The target was a Clan AA aspartic protease from the Bacteroidota/Chlorobiota group.

Target sequence: MGLIGRVTADREARIPLRVRLGEGTERDVDAVIDTGFNGVLGLPTRLIEELGFARVGRERMLLANGEFHFARIYRAIVDLEDRACSVRAVEAGEPLAGMGLLWEHELCIQCIDGGQVDLERLS

Starting nanobody, numbered sequentially rather than by an antibody scheme: QVQLQESGGGLVQAGGSLRLSCAASGSLSGMRALTWYRQAPGKQREWVATMLLYGITNYASSVEGRFTLSRDNAKNTVYLQMNSLKPEDTAVYYCNLIRKRQQYWGQGTQVTVSS

A model of the two together, with the target as the first chain:
């Protein structure tokens, strides 16, 4: 069972995700698909602070310019299809869906304003 | 099988309002997307607005701020509230439902906005 999203006028492909901390408060976000991000999930600082996500580590990331940056890592739960998945989230400027989230799915994007984004699990 | 029925179209003066309904023959549970498209004579079909999972909505720039999606799960219906209508909004409006990897289309409802 897959997810349906939309391409925005700003030329971003987005999908709806439900993100939460454990059994508590949840938030629905319209996450940008970023195939250049090999992690699972990016979350904006404001959301991390509002929901109180637990910091679980720090990771050194290689930037495109060859320099390293340390990113804070948090534990989050994302609802995927029929199951809640415990995932690692990095701090980001906006909600991101990376290749780790897309893994084992087929992604189809109609790259036009309002174009459909279709994310379907490979069987 | 899910069947879709659009209603609420009609003739309205510019600046007026209409509310379109897309009623499904079964539960909207499992809906991945419900989308309104419109097609004016001699033009290609145009995306208008989409309701996604978790109530996330997206609108074409030409209608944003004037059109609003809402849903009534008890009636298995999604509404398109259209305010501040312009003659350019004249078209046949179609709803499209994506559920469980299947697409369903309604037959359309005519909206005519007179100047």
């Amino acid at each position: 069972m897959g997810l349906i999203g939309r391409v925005t006028a700003d030329r971003e492909a987005r999908i709806p995700l439900r993100v939460r901390l454990g059994e508590g408060t949840e938030r629905d976000v319209d996450a940008v698909i970023d195939t250049g991000f090999n992690g699972v999930l990016g979350l904006p600082t404001r959301l991390i602070e509002e929901l109180g996500f637990a910091r679980v580590g720090r990771e050194r990331m290689l930037l495109a310019n060859g320099e390293f940056h340390f990113a804070r890592i948090y534990r989050a739960i994302v609802d995927l299809e029929d199951r809640a998945c415990s995932v690692r989230a990095v701090e980001a400027g906006e909600p991101l869906a990376g290749m780790g989230l897309l893994w084992e799915h087929e992604l189809c994007i109609q790259c036009i304003d309002g174009g459909q984004v279709d994310l379907e699990r490979l069987s | 099988q899910v069947q879709l029925q659009e209603s609420g179209g009609g003739l309205v003066q510019a600046g007026g309002s209409l509310r379109l309904s897309c009623a499904a023959s079964g539960s909207l549970s499992g809906m991945r997307a419900l989308t309104w498209y419109r097609q004016a004579p001699g033009k290609q079909r145009e995306w208008v607005a989409t309701m996604l999972l978790y109530g996330i909505t997206n609108y074409a720039s030409s209608v944003e701020g004037r059109f609003t999606l809402s849903r009534d799960n008890a009636k298995n219906t999604v509404y398109l509230q259209m305010n501040s209508l312009k003659p350019e909004d004249t078209a046949v409006y179609y709803c499209n439902l994506i559920r469980k990897r299947q697409q369903y289309w309604g037959q359309g409802t005519q909206v005519t906005v007179s100047s």

Every structure and effect described here was predicted by computation and judged at the binding interface; none was measured.

The first round changed the binder's T to V at position 35, in CDR1, and L to Y at position 52, in CDR2. T35 had made a hydrogen bond to the target's R6, while L52 lay against the target's I4, G5 and P16. The predicted effect was negative, and the starting design remained the parent sequence. The variant could not be placed on the target with confidence. Valine lacks threonine's hydroxyl and tyrosine needs more room than leucine, so either could have been responsible.

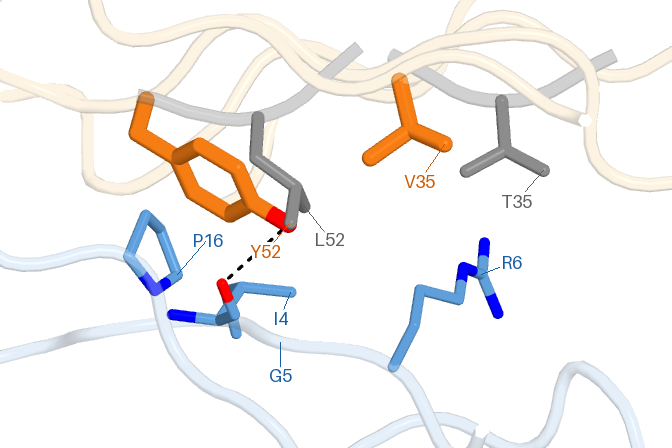
T to V at position 35 and L to Y at position 52 near the target's I4, G5, R6 and P16, with old side chains gray, new ones orange and target residues blue. Only one of the repeated predictions is pictured each time, with dashes for its possible hydrogen bonds; only those that persist from model to model count as bonds in the text.

Next came R to T at position 32, in CDR1, with L to I at position 53, in CDR2. R32 had rested on the target's M1, G2 and I4 and hydrogen-bonded to the G2 backbone, and L53 had touched its P16. Predicted affinity was about the same, and the parent sequence stayed. The binder sat differently, however, with T32 grazing the target's L63 and I53 against its M61, so the tie said little about how these residues suited the original site.

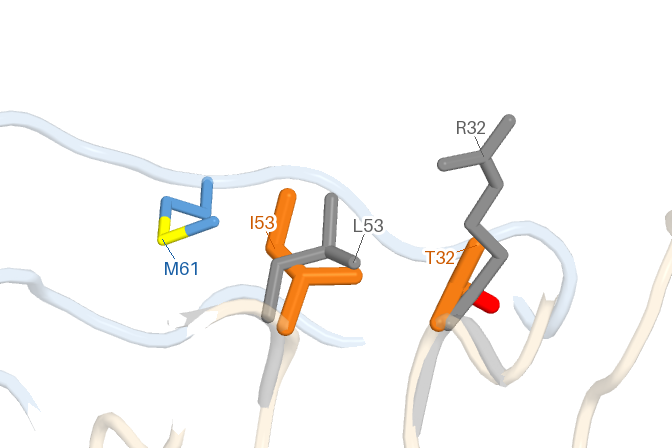
R to T at position 32 and L to I at position 53, with the target's M61 and the old binder laid onto the new pose.

Round three changed L to S at position 53, replacing the leucine that touched the target's P16. This was expected to hurt, and it was dropped. No reliable binding arrangement emerged. A small polar serine probably could not cover the proline ring as leucine had.

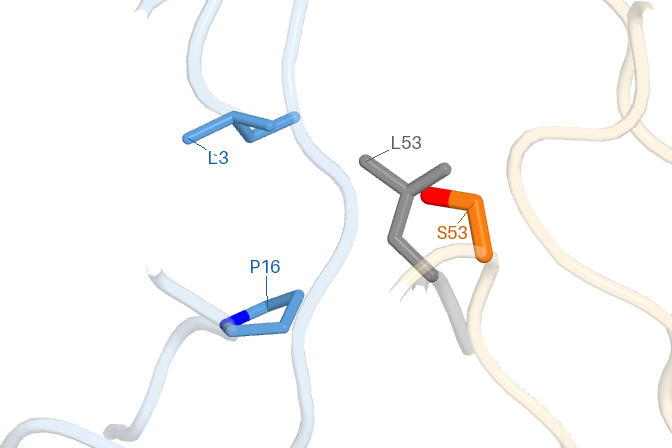
L to S at position 53, laid onto the earlier design's pose, beside the target's L3 and P16.

Round four paired T to S at position 50, in CDR2, with R to K at position 101, in CDR3. T50 had leaned on the target's R6 and hydrogen-bonded to it, and R101 had lain against the target's E120 in a salt bridge. The modelled interaction got stronger, and this variant became the parent sequence. S50 kept the hydrogen bond and K101 kept the salt bridge. Elsewhere, the binder's I56 gained contact with the target's D28 and V29, and its N58 gained a hydrogen bond to the target's D30. Smaller side chains with the same chemistry may have let CDR2 settle better, though neither change could be credited alone.

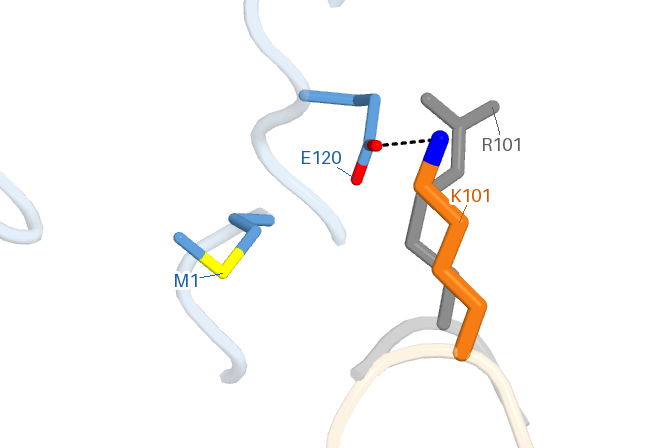
R to K at position 101, with the target's M1 and E120.

The fifth round tried Q to E at position 103, a CDR3 residue that had no consistent contact with the target. The change was predicted to be harmless but brought no gain, so it was not kept. The glutamate found no steady partner either, which probably explained why the added charge mattered so little.

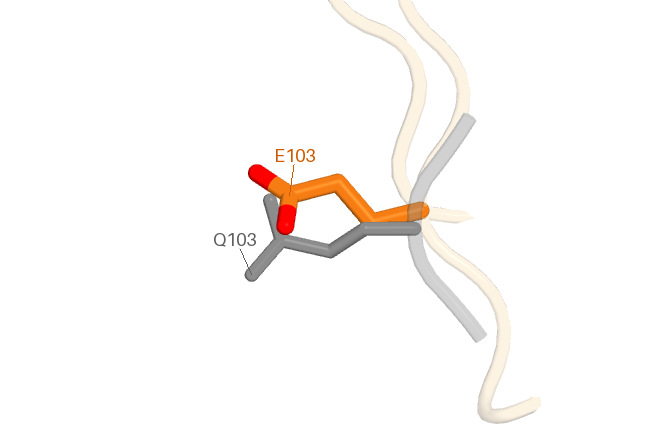
Q to E at position 103, with no target residue near enough to be drawn.

In round six the change was N to H at position 58, in CDR2, where the asparagine had touched the target's R6 and hydrogen-bonded to its D30. Predicted affinity was much higher, and H58 joined the parent sequence. The histidine had the same partners, so the contacts alone did not explain so large a gain. Perhaps its flat ring offered the arginine a broader surface while still donating a hydrogen bond to the aspartate.

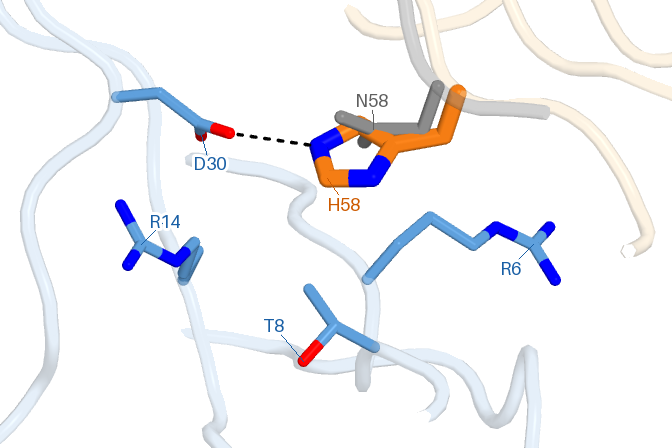
N to H at position 58, among the target's R6, T8, R14 and D30.

Round seven changed L to D at position 52, the leucine seated on the target's I4, G5 and P16. The predicted effect was strongly negative, and the leucine stayed. The prediction no longer settled on a trustworthy complex. Burying a carboxylate against such a nonpolar patch would mean stripping away its water with little in return, a likely cause of the loss.

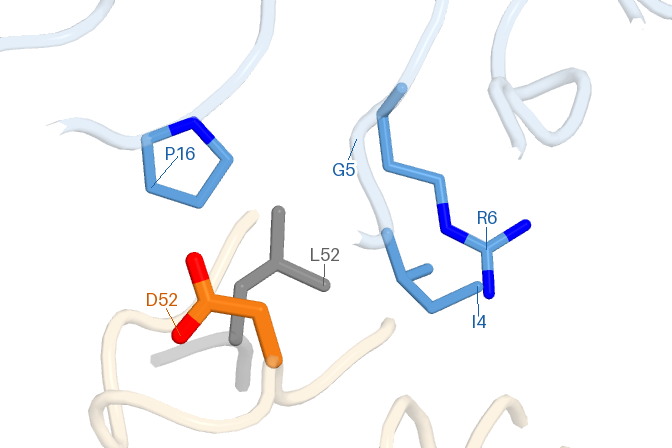
L to D at position 52, facing the target's I4, G5, R6 and P16.

The eighth round made the change R to K at position 32. In the parent sequence, this arginine touched the target's I4 and hydrogen-bonded to the backbone of its G2. The change was predicted to be helpful and was carried forward. The lysine lay against G2 and hydrogen-bonded to the backbones of both M1 and G2. Its compact amino group may have fitted the start of the target chain better than arginine's broad tip.

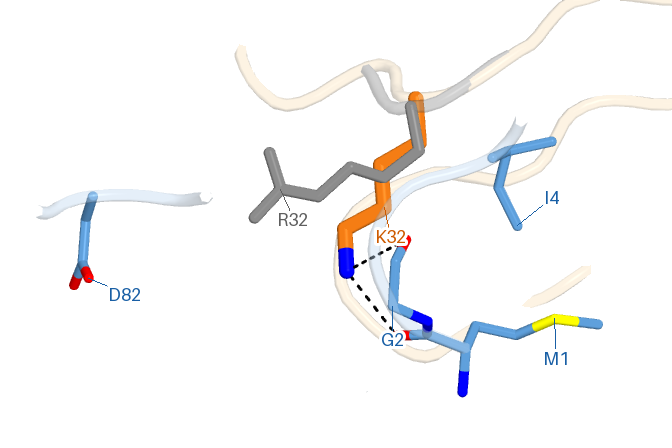
R to K at position 32, with the target's M1, G2, I4 and D82.

Then came I to H at position 56, in CDR2, where isoleucine had been resting on the target's P16 and D30. The modelled interaction got much weaker, and the change was discarded. Yet the histidine retained those contacts, also reached the target's D28 and V29, and hydrogen-bonded to the V29 backbone. The contacts did not account for the loss, though a polar ring may have been a poorer cover for the proline.

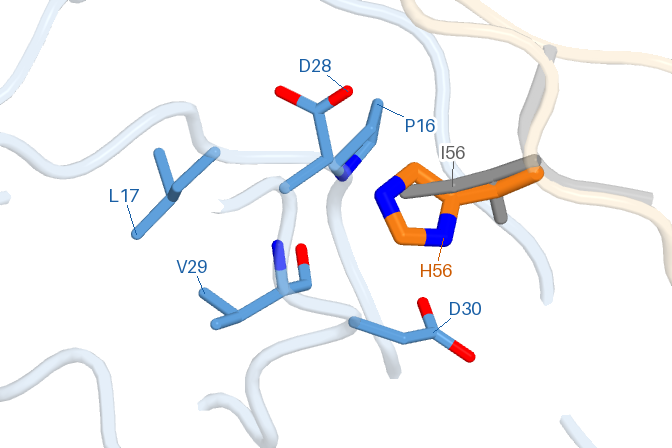
I to H at position 56, with the target's P16, L17, D28, V29 and D30.

Round ten tried L to H at position 53, where the leucine by now touched the target's L3 as well as P16. This was expected to hurt badly, so the parent sequence stood. The histidine touched the same residues, and the binder's K32 even gained contact with the target's M1. Taken with the earlier serine, the result suggested that these nonpolar neighbours preferred a nonpolar partner.

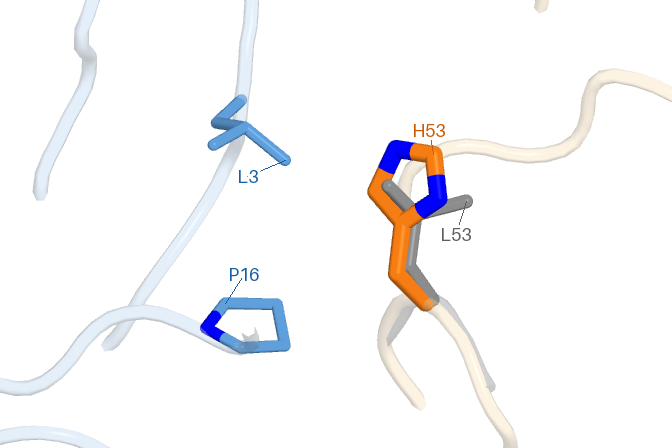
L to H at position 53, against the target's L3 and P16.

In round eleven, the change was S to G at position 50. The serine had sat against the target's R6 and hydrogen-bonded to it. Predicted affinity was lower, and serine was retained. Glycine made no lasting contact with the target. The hydroxyl, shared by serine and the original threonine, was probably the useful feature here.

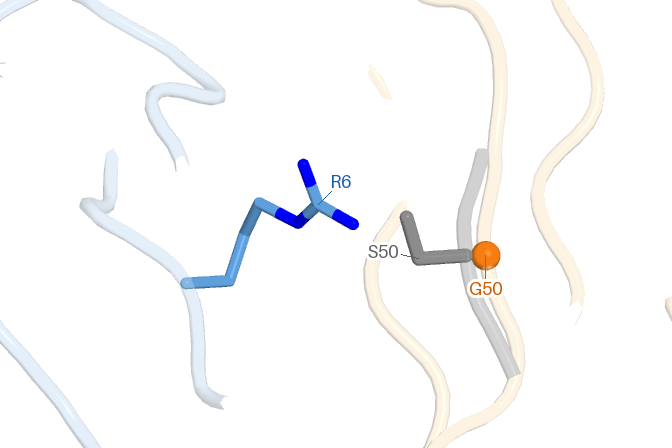
S to G at position 50, next to the target's R6.

The twelfth round changed H to K at position 58. In the parent sequence, the histidine lay against the target's R6 and R14 and hydrogen-bonded to its D30. The change was predicted to be very harmful and was set aside. The variant had no dependable placement on the target. Although lysine could in principle pair with D30, its positive charge was probably repelled by the flanking arginines, a problem that asparagine and a neutral histidine would avoid.

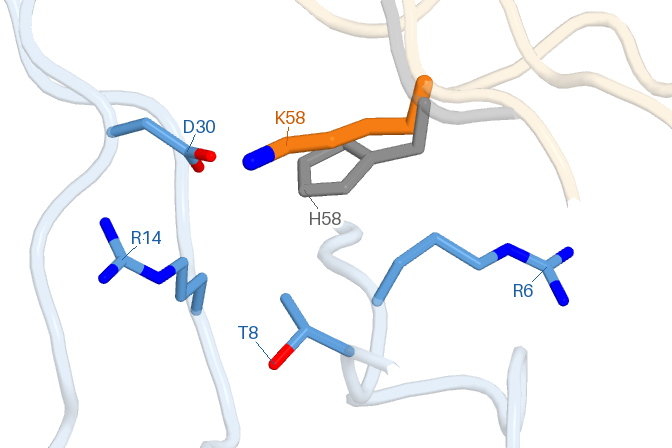
H to K at position 58, laid onto the earlier design's pose, with the target's R6, T8, R14 and D30.

Round thirteen combined Y to W at position 54, in CDR2, with I to T at position 98, in CDR3. Y54 had spread across the target's P16, L17, R18 and D28, while I98 touched its M1 and I4. Together they had a large negative predicted effect, and neither was kept. Tryptophan preserved the tyrosine's contacts, but threonine only brushed I4, and the binder's K32 lost its hydrogen bond to the target's M1 backbone. Reduced nonpolar contact at position 98 was a plausible cause, though the larger ring could also have contributed.

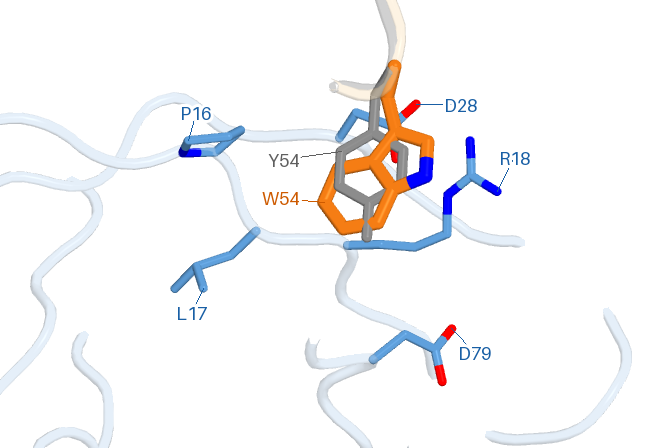
Y to W at position 54, with the target's P16, L17, R18, D28 and D79.

Round fourteen changed Y to G at position 54, removing the ring that covered the target's P16, L17, R18 and D28. Predicted affinity was far lower, and tyrosine stayed. Glycine scarcely reached R18 and D28. The binder's T35 also lost its hydrogen bond to the target's R6, while its S61 gained one to the target's D113. That suggested the ring had helped to position the binder as well as covering surface.

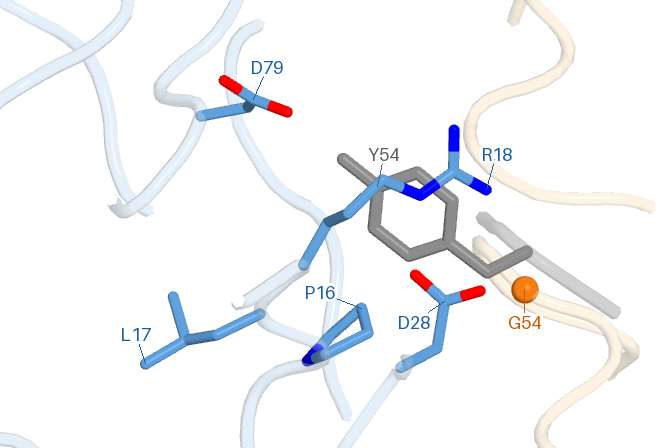
Y to G at position 54, beside the target's P16, L17, R18, D28 and D79.

The fifteenth round tested I to N at position 98, the isoleucine lying on the target's M1 and I4. The modelled interaction got weaker, leaving the parent sequence as it was. Asparagine still touched I4 but no longer M1. The binder's K32 lost its hydrogen bonds to the target's M1 and G2 backbones, and its K101 lost the salt bridge to the target's E120. A nonpolar residue here seemed to support the polar contacts around it.

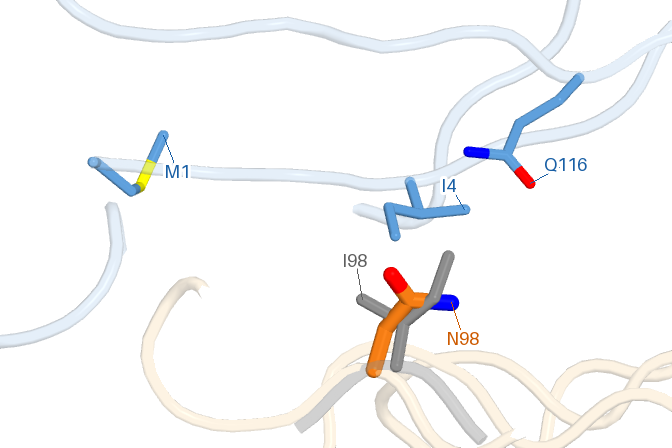
I to N at position 98, with the target's M1, I4 and Q116.

Round sixteen returned to L to Y at position 52, this time alone, again replacing the leucine on the target's I4, G5 and P16. It was expected to hurt a great deal and was not adopted. The tyrosine kept I4 and G5 but traded P16 for the target's R6, to which it hydrogen-bonded, and the binder's K32 lost its bond to the target's M1 backbone. With the aspartate result, this suggested a spot suited to a nonpolar side chain of about leucine's size.

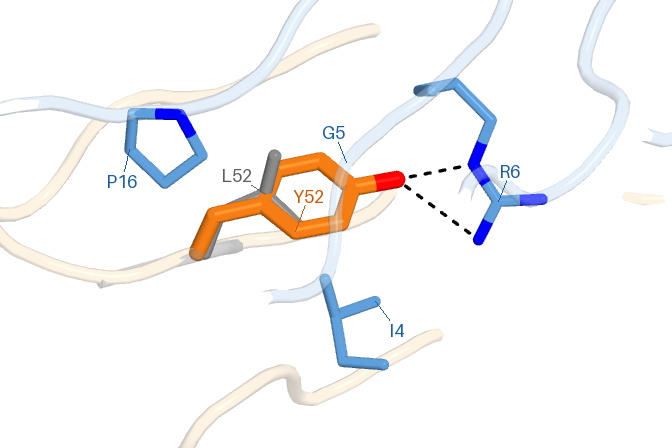
L to Y at position 52, with the target's I4, G5, R6 and P16.

In round seventeen the change was Y to L at position 54, at the tyrosine spanning the target's P16, L17, R18 and D28. The predicted effect was strongly negative, so the parent sequence held. Leucine touched all the same residues, leaving the loss unexplained by contacts alone. Possibly a flat ring lay better along R18 than a branched side chain could.

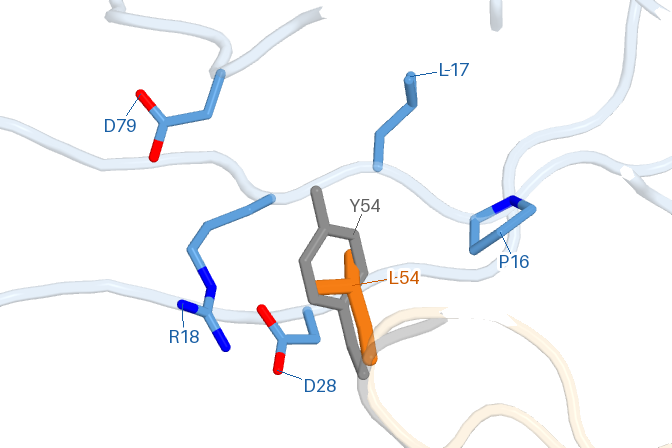
Y to L at position 54, against the target's P16, L17, R18, D28 and D79.

Round eighteen tried Y to R at position 54, once more replacing the ring over the target's P16, L17, R18 and D28. This was predicted to be harmful, though less so than glycine or leucine, and it was not kept. The arginine touched R18 and D28 but missed P16 and L17, and it brought its positive charge close to that of R18. The binder's K32 gained a salt bridge to the target's E81, which may have partly offset the repulsion and lost contact.

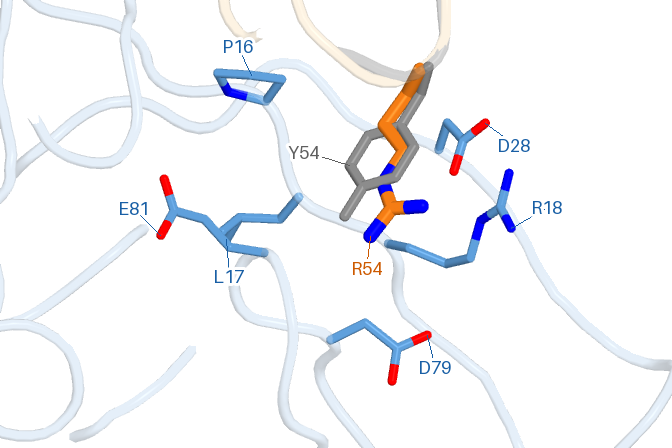
Y to R at position 54, with the target's P16, L17, R18, D28, D79 and E81.

The best design overall was the one from round eight. It carried R to K at position 32, T to S at position 50, N to H at position 58 and R to K at position 101. Its modelled complex was a confident one, and its predicted affinity was far higher than that of the starting nanobody.

Final sequence: QVQLQESGGGLVQAGGSLRLSCAASGSLSGMKALTWYRQAPGKQREWVASMLLYGITHYASSVEGRFTLSRDNAKNTVYLQMNSLKPEDTAVYYCNLIRKKQQYWGQGTQVTVSS

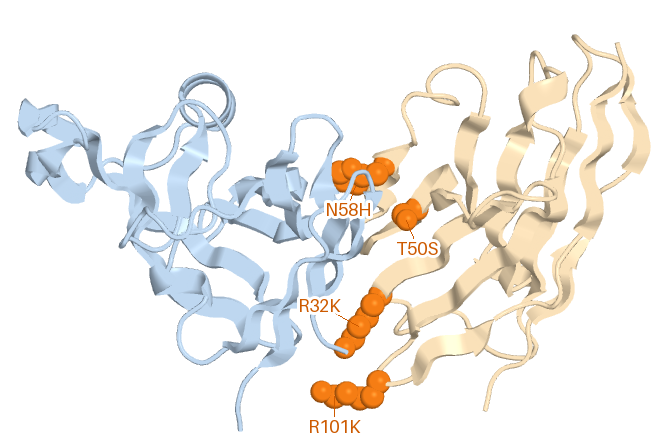
The whole final complex, with the target pale blue, the binder pale orange and side chains that differ from the start as orange spheres.

So what did this target want from a binder? The predictions favored nonpolar cover for its L3, I4, G5 and P16, supplied by the binder's A33, L52, L53, I56 and I98, and a tyrosine at position 54 reaching across the target's P16, L17, R18 and D28. Around the target's R6 they favored uncharged partners: hydroxyls from the binder's T35, Y37 and S50, and rings from its W47 and H58. That histidine, which also bonded to the target's D30, gave the largest predicted gain. At the edges, they favored lysine at position 32 for the target's M1 and G2 backbone, and retained a positive residue at position 101 opposite its E120.

The predictions argued against polar replacements at binder positions 53, 56 and 98, a carboxylate or bulky ring at 52, loss of the hydroxyl at 50, and positive charges at 54 or 58, beside the target's arginines. Extra contacts were no guarantee of higher predicted affinity, and the changes that were favored all preserved an existing polar interaction while adjusting the shape of the side chain that made it.